Q: The binder covers a largely helical surface on a phosphoesterase from Planctomycetota, where nonpolar side chains lie among charged and polar ones.

The target sequence, possibly one domain of the protein, is MRIGIFADTHDHLDNLRLAVERFNREQVELVLFAGDLVSTFAVPPLRKLQMPIIACFGDNEGNKVGLLAGFGLLKGKLAEAPVFWTTDDGTRFVITHMKRQLRGLTEEYDVAIFGHTHKPRIERDEAGRLLINPGETSGWTFGRPTIVLFDTTTRHAEVVDLLVPTATQPAP

The starting minibinder is QMSKAFFKYMKDAIEKRLKKLIEKYGNIPDEVLEEIEEEVEEFLKEMKKHPSMSKEEYMEAMEILFIELTKMLEKNQ

Predicted structure:
């Protein structure tokens, strides 16, 4: 199952549109979002997603009531972290915003998604669980807007730089 | 880019729709009216921060605002 993962859009709506366009082009089956959408003005671009979205709040949402209302117009879920989701193939996700929110969880998971630091990172813990920070889709802090493409079958995760074109070499 | 004319159009549309919505519910507590006015002011302020949205996207954002405002009014039934 192909999964799109992103976080920390911080109302950079042009880069949010790039992420949505990339997930649609890659034909991912589900999108996971690890918080910090900020305003309800993020919802209209998100409505262009061709697949469901499962999201948690971060620490910078200015209007949680409005965001919940907007998510009622989407194929998706928005809730306070942690959000647990098991895909049809049995892959168990937990979605948080801060990595420390993983402490003390009793629920089992194979993959943890979080953001907050705005730095993309893919790690494995001692139990073999995958820890994914997709970085910042905004690019506000570090100038590098990213997403992650993840395959549940291979457990391969790839950080994708949204501003690097997917250009082919020019024809001779 | 959002023109001054389009911003005025959106503001006027929001104010007109808000007046109709408030009239529908009658006997609204002053505290609730104040919260609604604050939400509309904040929406207009946030809308200015996003000048590159399409007209359709601005209208969708306005619909989300009114779903929220309707829920606030329904809680006072």
């Amino acid at each position: 199952m192909r999964i799109g993962i992103f976080a920390d859009t911080h109302d950079h709506l042009d880069n949010l549109r790039l992420a949505v366009e990339r997930f649609n082009r890659e034909q991912v089956e589900l999108v996971l979002f690890a918080g910090d959408l900020v305003s309800t003005f993020a919802v209209p671009p998100l409505r262009k997603l061709q697949m469901p979205i499962i999201a948690c709040f971060g620490d910078n949402e200015g209007n949680k009531v409005g965001l919940l209302a907007g998510f009622g117009l989407l194929k998706g879920k928005l809730a306070e972290a942690p959000v647990f989701w098991t895909t049809d193939d049995g892959t168990r996700f937990v979605i948080t915003h801060m990595k420390r929110q993983l402490r003390g969880l009793t629920e089992e998971y194979d993959v943890a998604i979080f953001g907050h630091t705005h730095k993309p990172r893919i790690e494995r813990d001692e139990a073999g669980r995958l820890l994914i920070n997709p970085g910042e889709t905004s690019g506000w802090t570090f100038g590098r807007p990213t997403i992650v493409l993840f395959d549940t079958t291979t457990r391969h995760a790839e950080v994708v730089d949204l501003l690097v074109p997917t250009a082919t070499q020019p024809a001779p | 880019q959002m023109s001054k004319a389009f911003f005025k159009y959106m503001k006027d549309a929001i104010e007109k729709r808000l007046k109709k919505l408030i009239e529908k519910y009658g006997n609204i507590p002053d505290e609730v009216l104040e919260e609604i006015e604050e939400e509309v002011e904040e929406f207009l302020k946030e809308m200015k921060k996003h000048p590159s949205m399409s007209k359709e996207e601005y209208m969708e954002a306005m619909e989300i605002l009114f779903i929220e405002l309707t829920k606030m009014l329904e809680k006072n039934q």

How do the two meet?

A: The binder's second and third helices and the loop between them settle around the target's Phe41, with the third helix extending past the target's Pro44 toward Leu73. All structures and outcomes here are computed predictions, with no affinity measured.

Q: Would changing the binder's glutamate 39 to arginine make predicted binding weaker or stronger?

A: Probably neither, so the starting design remains the running best. Both side chains only graze the target's Asn63 from the second helix, which may be why reversing the charge matters so little.

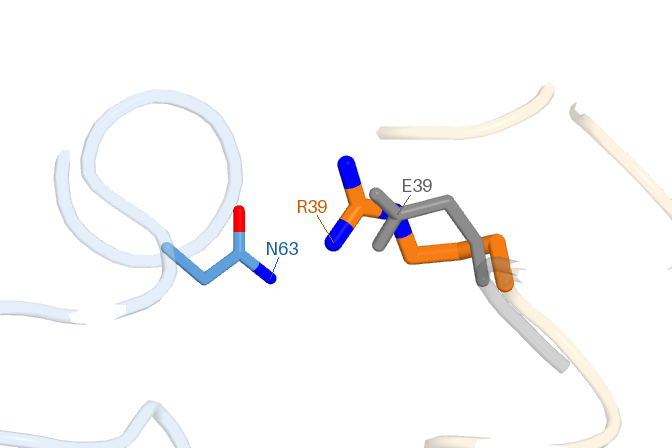
Glutamate 39 to arginine near the target's Asn63, with the old side chain gray, the new one orange and target residues blue. Each close-up shows one of several predicted models, with close polar atoms joined by dashes; the text follows the consensus of the predictions, so the two can differ.

Q: Is the variant with methionine 53 to arginine and glutamate 68 to lysine predicted to be the better binder?

A: No, far worse. The binder's loop residue Met53 rests on the target's Leu13, Phe41 and Pro44, and its Glu68, on the third helix, hydrogen bonds to the target's Asn63. The variant has no reliable pose. A charge may suit that nonpolar patch poorly, but either substitution could be responsible.

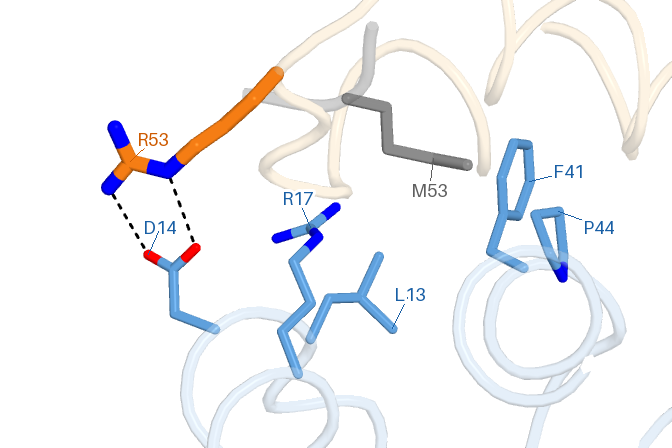
Methionine 53 to arginine, with the target's Leu13, Arg17, Phe41 and Pro44.

Q: What is the predicted net effect of alanine 61 to valine?

A: A gain, making this the running best. On the third helix, alanine touches the target's Phe41, while valine also reaches Pro44, plausibly filling spare room. The binder's Ile64 gains contact with the target's Gly66, though its Ile67 leaves the target's Leu73.

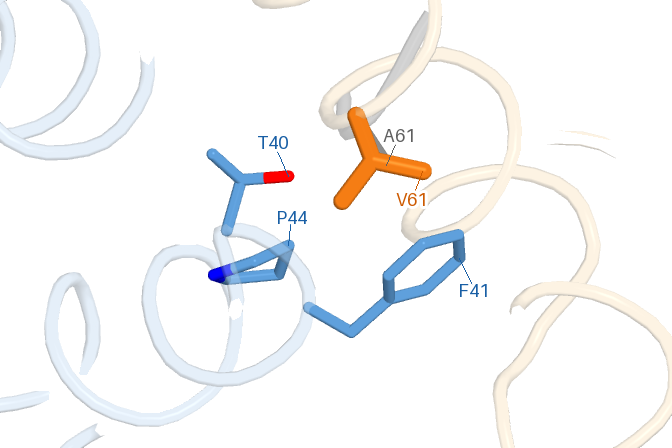
Alanine 61 to valine, with the target's Thr40, Phe41 and Pro44.

Q: Would valine 61 to methionine bind more weakly or more strongly?

A: Much more weakly, by prediction, so valine stays. Methionine keeps the target's Phe41 and Pro44 and adds Thr40, but the binder's Ile64 and Ile67 revert to their earlier contacts. The longer side chain may crowd the site and shift the helix.

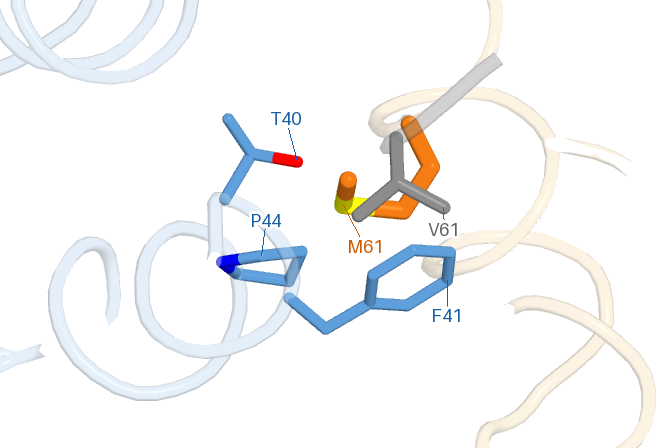
Valine 61 to methionine, with the target's Thr40, Phe41 and Pro44.

Q: Is methionine 53 to isoleucine, with glutamate 68 to leucine, predicted to bind better?

A: No, far worse, with no trustworthy placement on the target. Branched isoleucine may fit the target's Leu13, Phe41 and Pro44 less well than flexible methionine, and leucine cannot keep the hydrogen bond to the target's Asn63. The two effects cannot be separated.

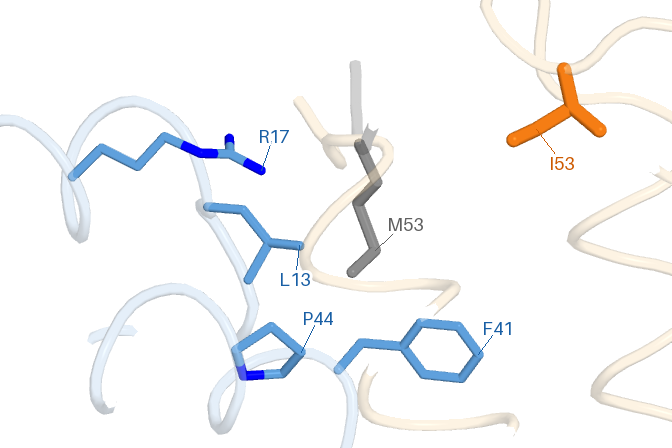
Methionine 53 to isoleucine, with the variant laid onto the earlier design's pose beside the target's Leu13, Phe41 and Pro44.

Q: What net effect is expected from methionine 47 to leucine?

A: A loss. Both residues lie against the target's Phe41 from the second helix, and the binder's Ile67 even regains the target's Leu73. The contacts leave the loss unexplained.

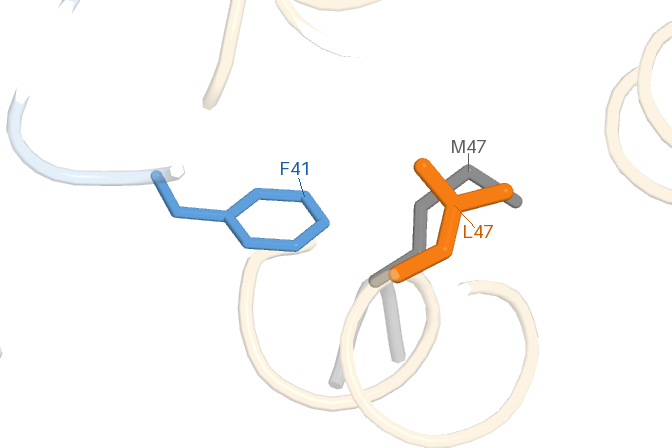
Methionine 47 to leucine beside the target's Phe41.

Q: Would methionine 47 to tyrosine be weaker or stronger?

A: Much weaker, most likely. Tyrosine still meets the target's Phe41, and the binder's Tyr58 now does too. Since leucine also falls short, methionine's slender, flexible shape may be what suits this spot.

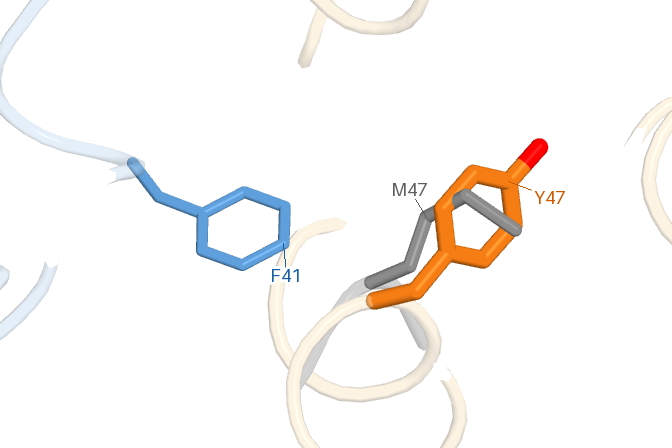
Methionine 47 to tyrosine beside the target's Phe41.

Q: Is isoleucine 64 to leucine predicted to improve binding?

A: No, it comes out worse. From the third helix, isoleucine covers the target's Thr40, Val43, Gly66, Gly70 and Leu73. Leucine gives up Gly66 and Leu73 and picks up Ala69, while the binder's Glu68 settles against the target's Asn63. The side chains are equal in size, so the branch position probably matters.

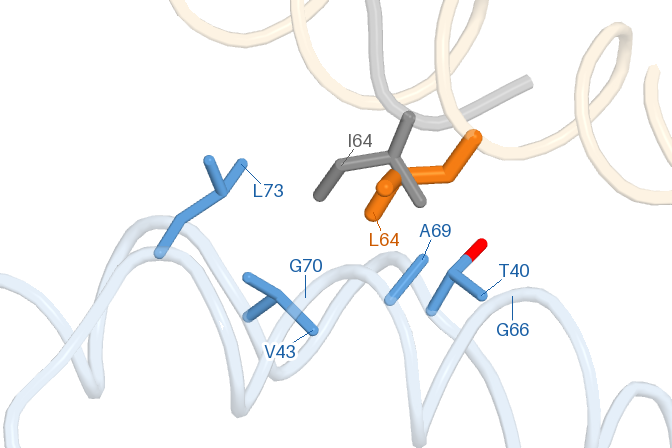
Isoleucine 64 to leucine, with the target's Thr40, Val43, Gly66, Ala69, Gly70 and Leu73.

Q: What does glutamate 57 to valine do to predicted binding overall?

A: It brings a large loss. This third-helix glutamate forms a salt bridge with the target's Arg17 and leans on Pro44, whereas valine touches Phe41 instead. Contacts rearrange elsewhere, with the binder's Phe43 leaving the target's Phe41 and its Met53 leaving the target's Pro44. The salt bridge may help hold the binder in register.

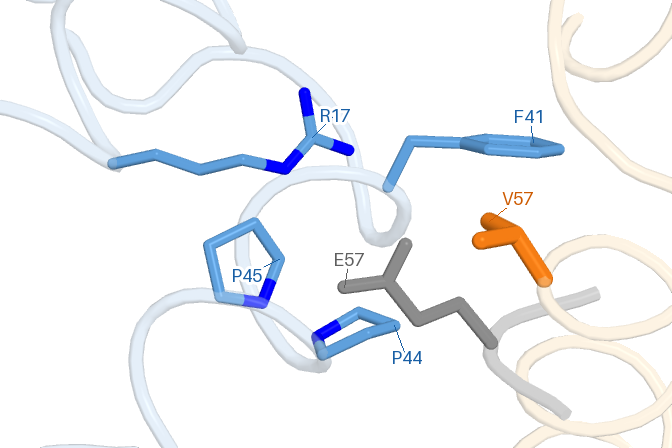
Glutamate 57 to valine, with the target's Arg17, Phe41 and Pro44.

Q: Would methionine 53 to asparagine weaken or strengthen binding?

A: It is predicted to weaken it greatly. Asparagine hydrogen bonds to the target's Arg17 but abandons Leu13, Phe41 and Pro44. Made alone, this substitution suggests that a polar contact cannot replace methionine's nonpolar fit.

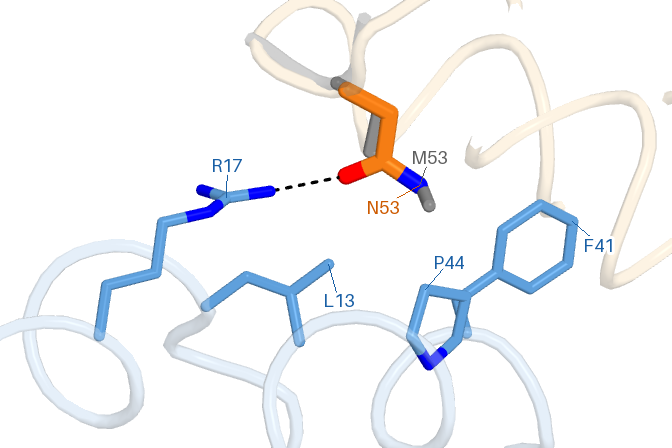
Methionine 53 to asparagine, with the target's Leu13, Arg17, Phe41 and Pro44.

Q: Is serine 52 to asparagine, with glutamate 57 to leucine, expected to give a better binder?

A: No, a far worse one, whose pose is uncertain. The binder's Ser52, in the loop, only brushes the target's Asp14 and Arg17. Leucine, like valine, cannot form the salt bridge to Arg17, making it the likelier cause, though it is not tested alone.

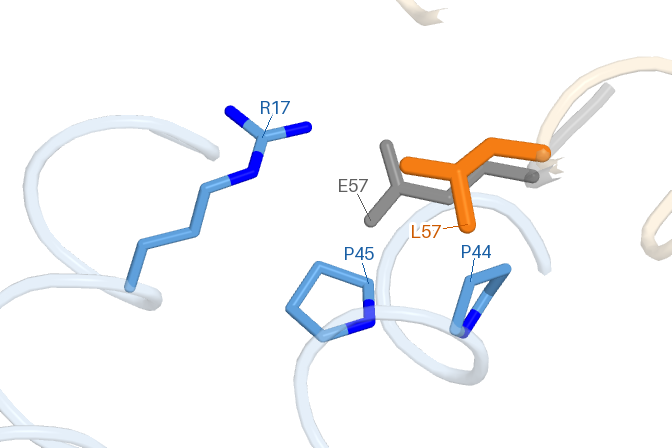
Glutamate 57 to leucine, with the target's Arg17, Pro44 and Pro45.

Q: What is the computed net effect of histidine 50 to tyrosine?

A: A loss. Tyrosine keeps this loop position's contacts with the target's Asp11, Leu13 and Phe41 and adds a hydrogen bond to Asp11, so the contacts offer no clear reason. Its hydroxyl may be costly to accommodate.

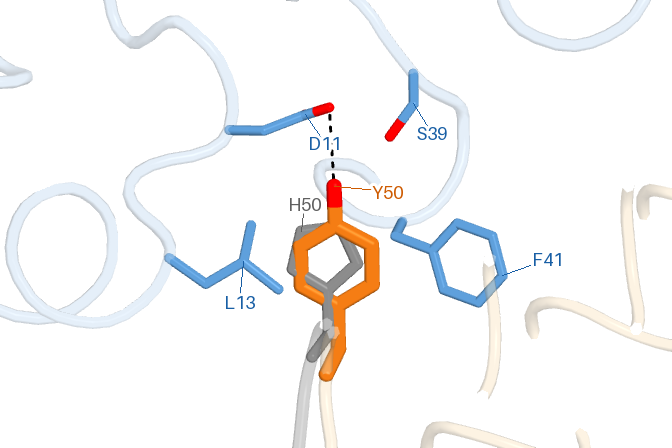
Histidine 50 to tyrosine, with the target's Asp11, Leu13 and Phe41.

Q: Would histidine 50 to phenylalanine, with glutamate 68 to glutamine, be weaker or stronger?

A: Stronger, most likely, and both are carried forward. Phenylalanine covers the same target residues as histidine with a nonpolar ring. Glutamine keeps the hydrogen bond to the target's Asn63 and adds contact with Val65 and Gly66. The binder's Ile67 regains the target's Leu73, and its Glu46 no longer sits near the target's similarly charged Asp11. Neither substitution can take the credit alone.

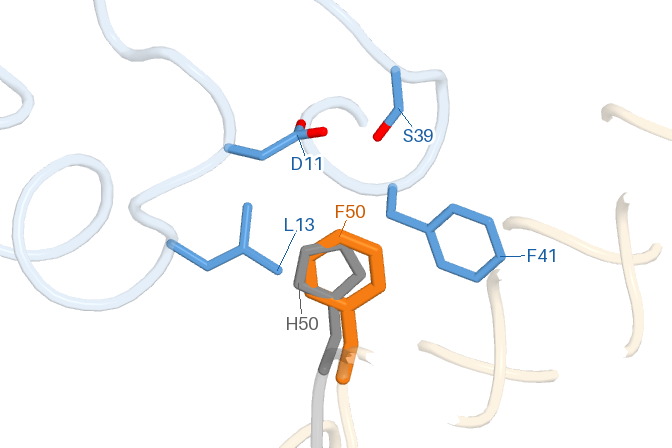
Histidine 50 to phenylalanine, with the target's Asp11, Leu13 and Phe41.

Q: Is phenylalanine 50 to methionine, with glutamine 68 to threonine, predicted to do better?

A: No, worse. Methionine loses the target's Leu13, and the shorter threonine keeps only the target's Val65. The binder's Glu39 takes over the hydrogen bond to the target's Asn63, apparently without making up for the combined losses.

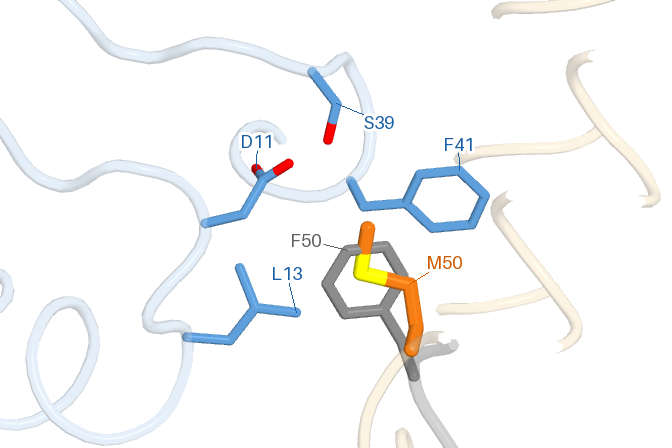
Phenylalanine 50 to methionine, with the target's Asp11, Leu13 and Phe41.

Q: What net change is predicted for glutamate 60 to tyrosine with isoleucine 67 to phenylalanine?

A: A loss in binding. Both sit on the third helix. Tyrosine still touches the target's Pro44 and Arg47 but forfeits the salt bridge to Arg47, while phenylalanine keeps the target's Ala69 and loses Leu73. The binder's Val61 and Ile64 also lose contacts, so the missing charge, the added bulk or both may be responsible.

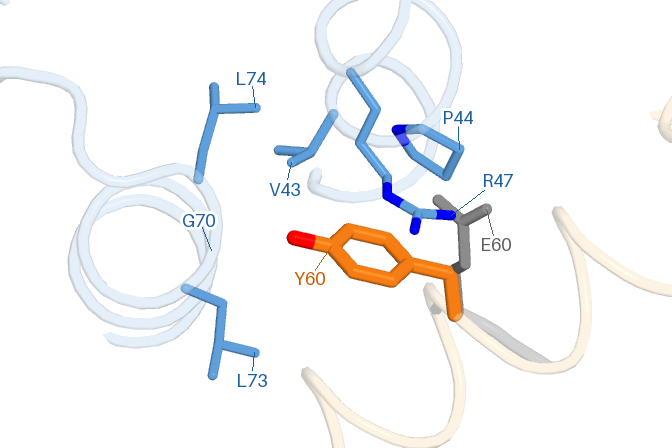
Glutamate 60 to tyrosine, with the target's Val43, Pro44, Arg47 and Leu73.

Q: Would serine 54 to proline bind more weakly or more strongly?

A: More strongly, by prediction, and it becomes the running best. Serine has no lasting contact with the target, and proline only skims its Arg17, which hardly explains the gain. Proline may stiffen the binder's loop in a shape suited to binding.

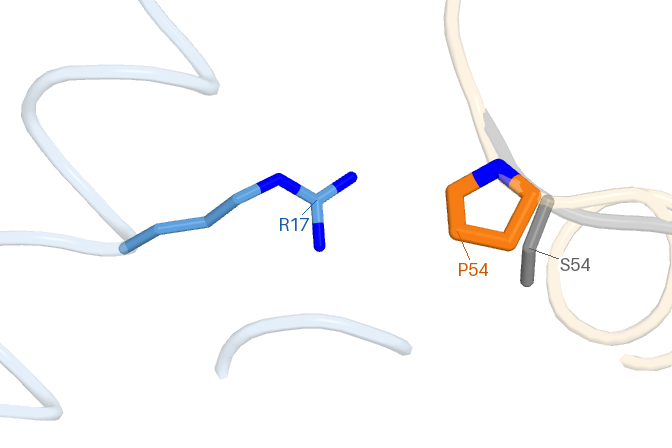
Serine 54 to proline near the target's Arg17.

Q: Is lysine 71 to methionine predicted to be better?

A: No, comparable, so lysine stays. From the third helix, lysine grazes the target's Ala69, and methionine grazes Val65 as well, while the binder's Ile64 loses the target's Gly66. The position seems too peripheral to matter much.

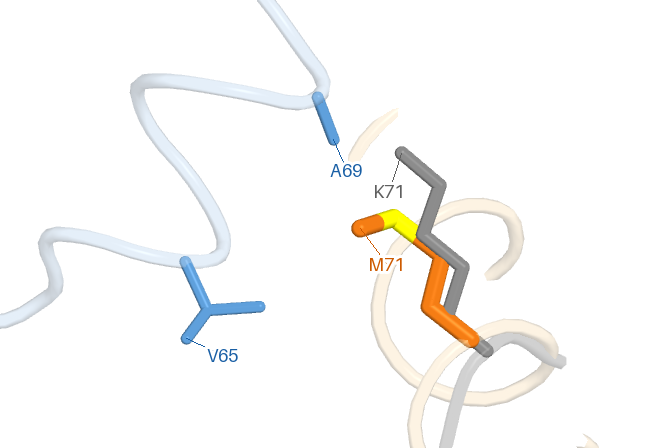
Lysine 71 to methionine, with the target's Val65 and Ala69.

Q: What is the expected net effect of proline 54 to methionine with valine 61 to isoleucine?

A: A large loss. Methionine drops the faint contact with the target's Arg17, and isoleucine meets the target's Phe41 and Pro44 just as valine does. A looser loop or crowding at the binder's position 61 would each fit the earlier variants, but neither is isolated.

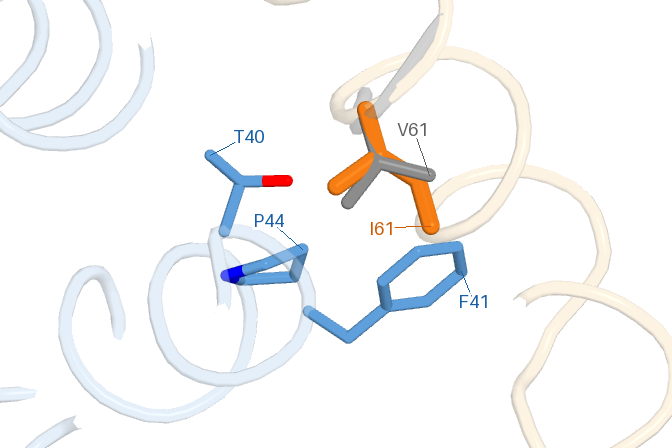
Valine 61 to isoleucine, with the target's Thr40, Phe41 and Pro44.

Q: Which design is best overall?

A: The one carrying histidine 50 to phenylalanine, serine 54 to proline, alanine 61 to valine and glutamate 68 to glutamine. It is predicted to bind far better than the start, with a confidently modelled interface, although its Glu46 again lies near the target's Asp11.

Its sequence is QMSKAFFKYMKDAIEKRLKKLIEKYGNIPDEVLEEIEEEVEEFLKEMKKFPSMPKEEYMEVMEILFIQLTKMLEKNQ

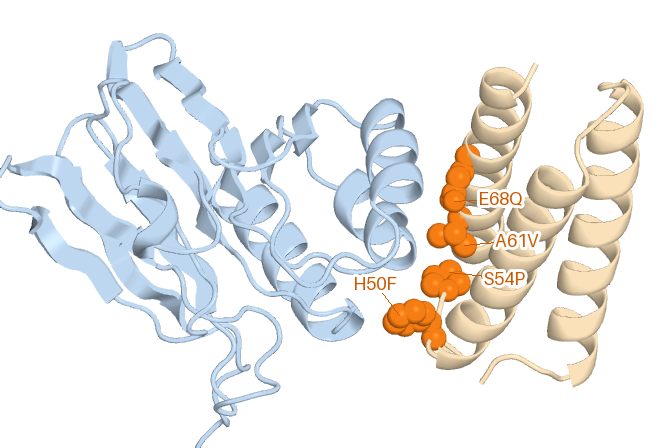
The final complex, with the target pale blue, the binder pale orange and the side chains that differ from the start as orange spheres.

Q: What does this target want from a binder?

A: The predictions favor a closely fitted nonpolar cluster around the target's Phe41, including the binder's Phe43, flexible methionines at 47 and 53, and compact valine at 61. The binder's Ile64 and Ile67 extend that surface to the target's Leu73. At the edges, they favor the binder's Glu57 and Glu60 opposite the target's Arg17 and Arg47, though the case for Glu60 rests on a double substitution. The binder's Phe50 and Gln68 are favored as a pair, offering a nonpolar ring by the target's Leu13 and a hydrogen bond to its Asn63, and proline is favored at loop position 54.

They argue against removing the salt bridges, putting a polar residue at the binder's position 53, tyrosine at 47 or 50, or a long side chain at 61, and even against leucine at 47 or 64. Here, shape appears to count for more than an added contact.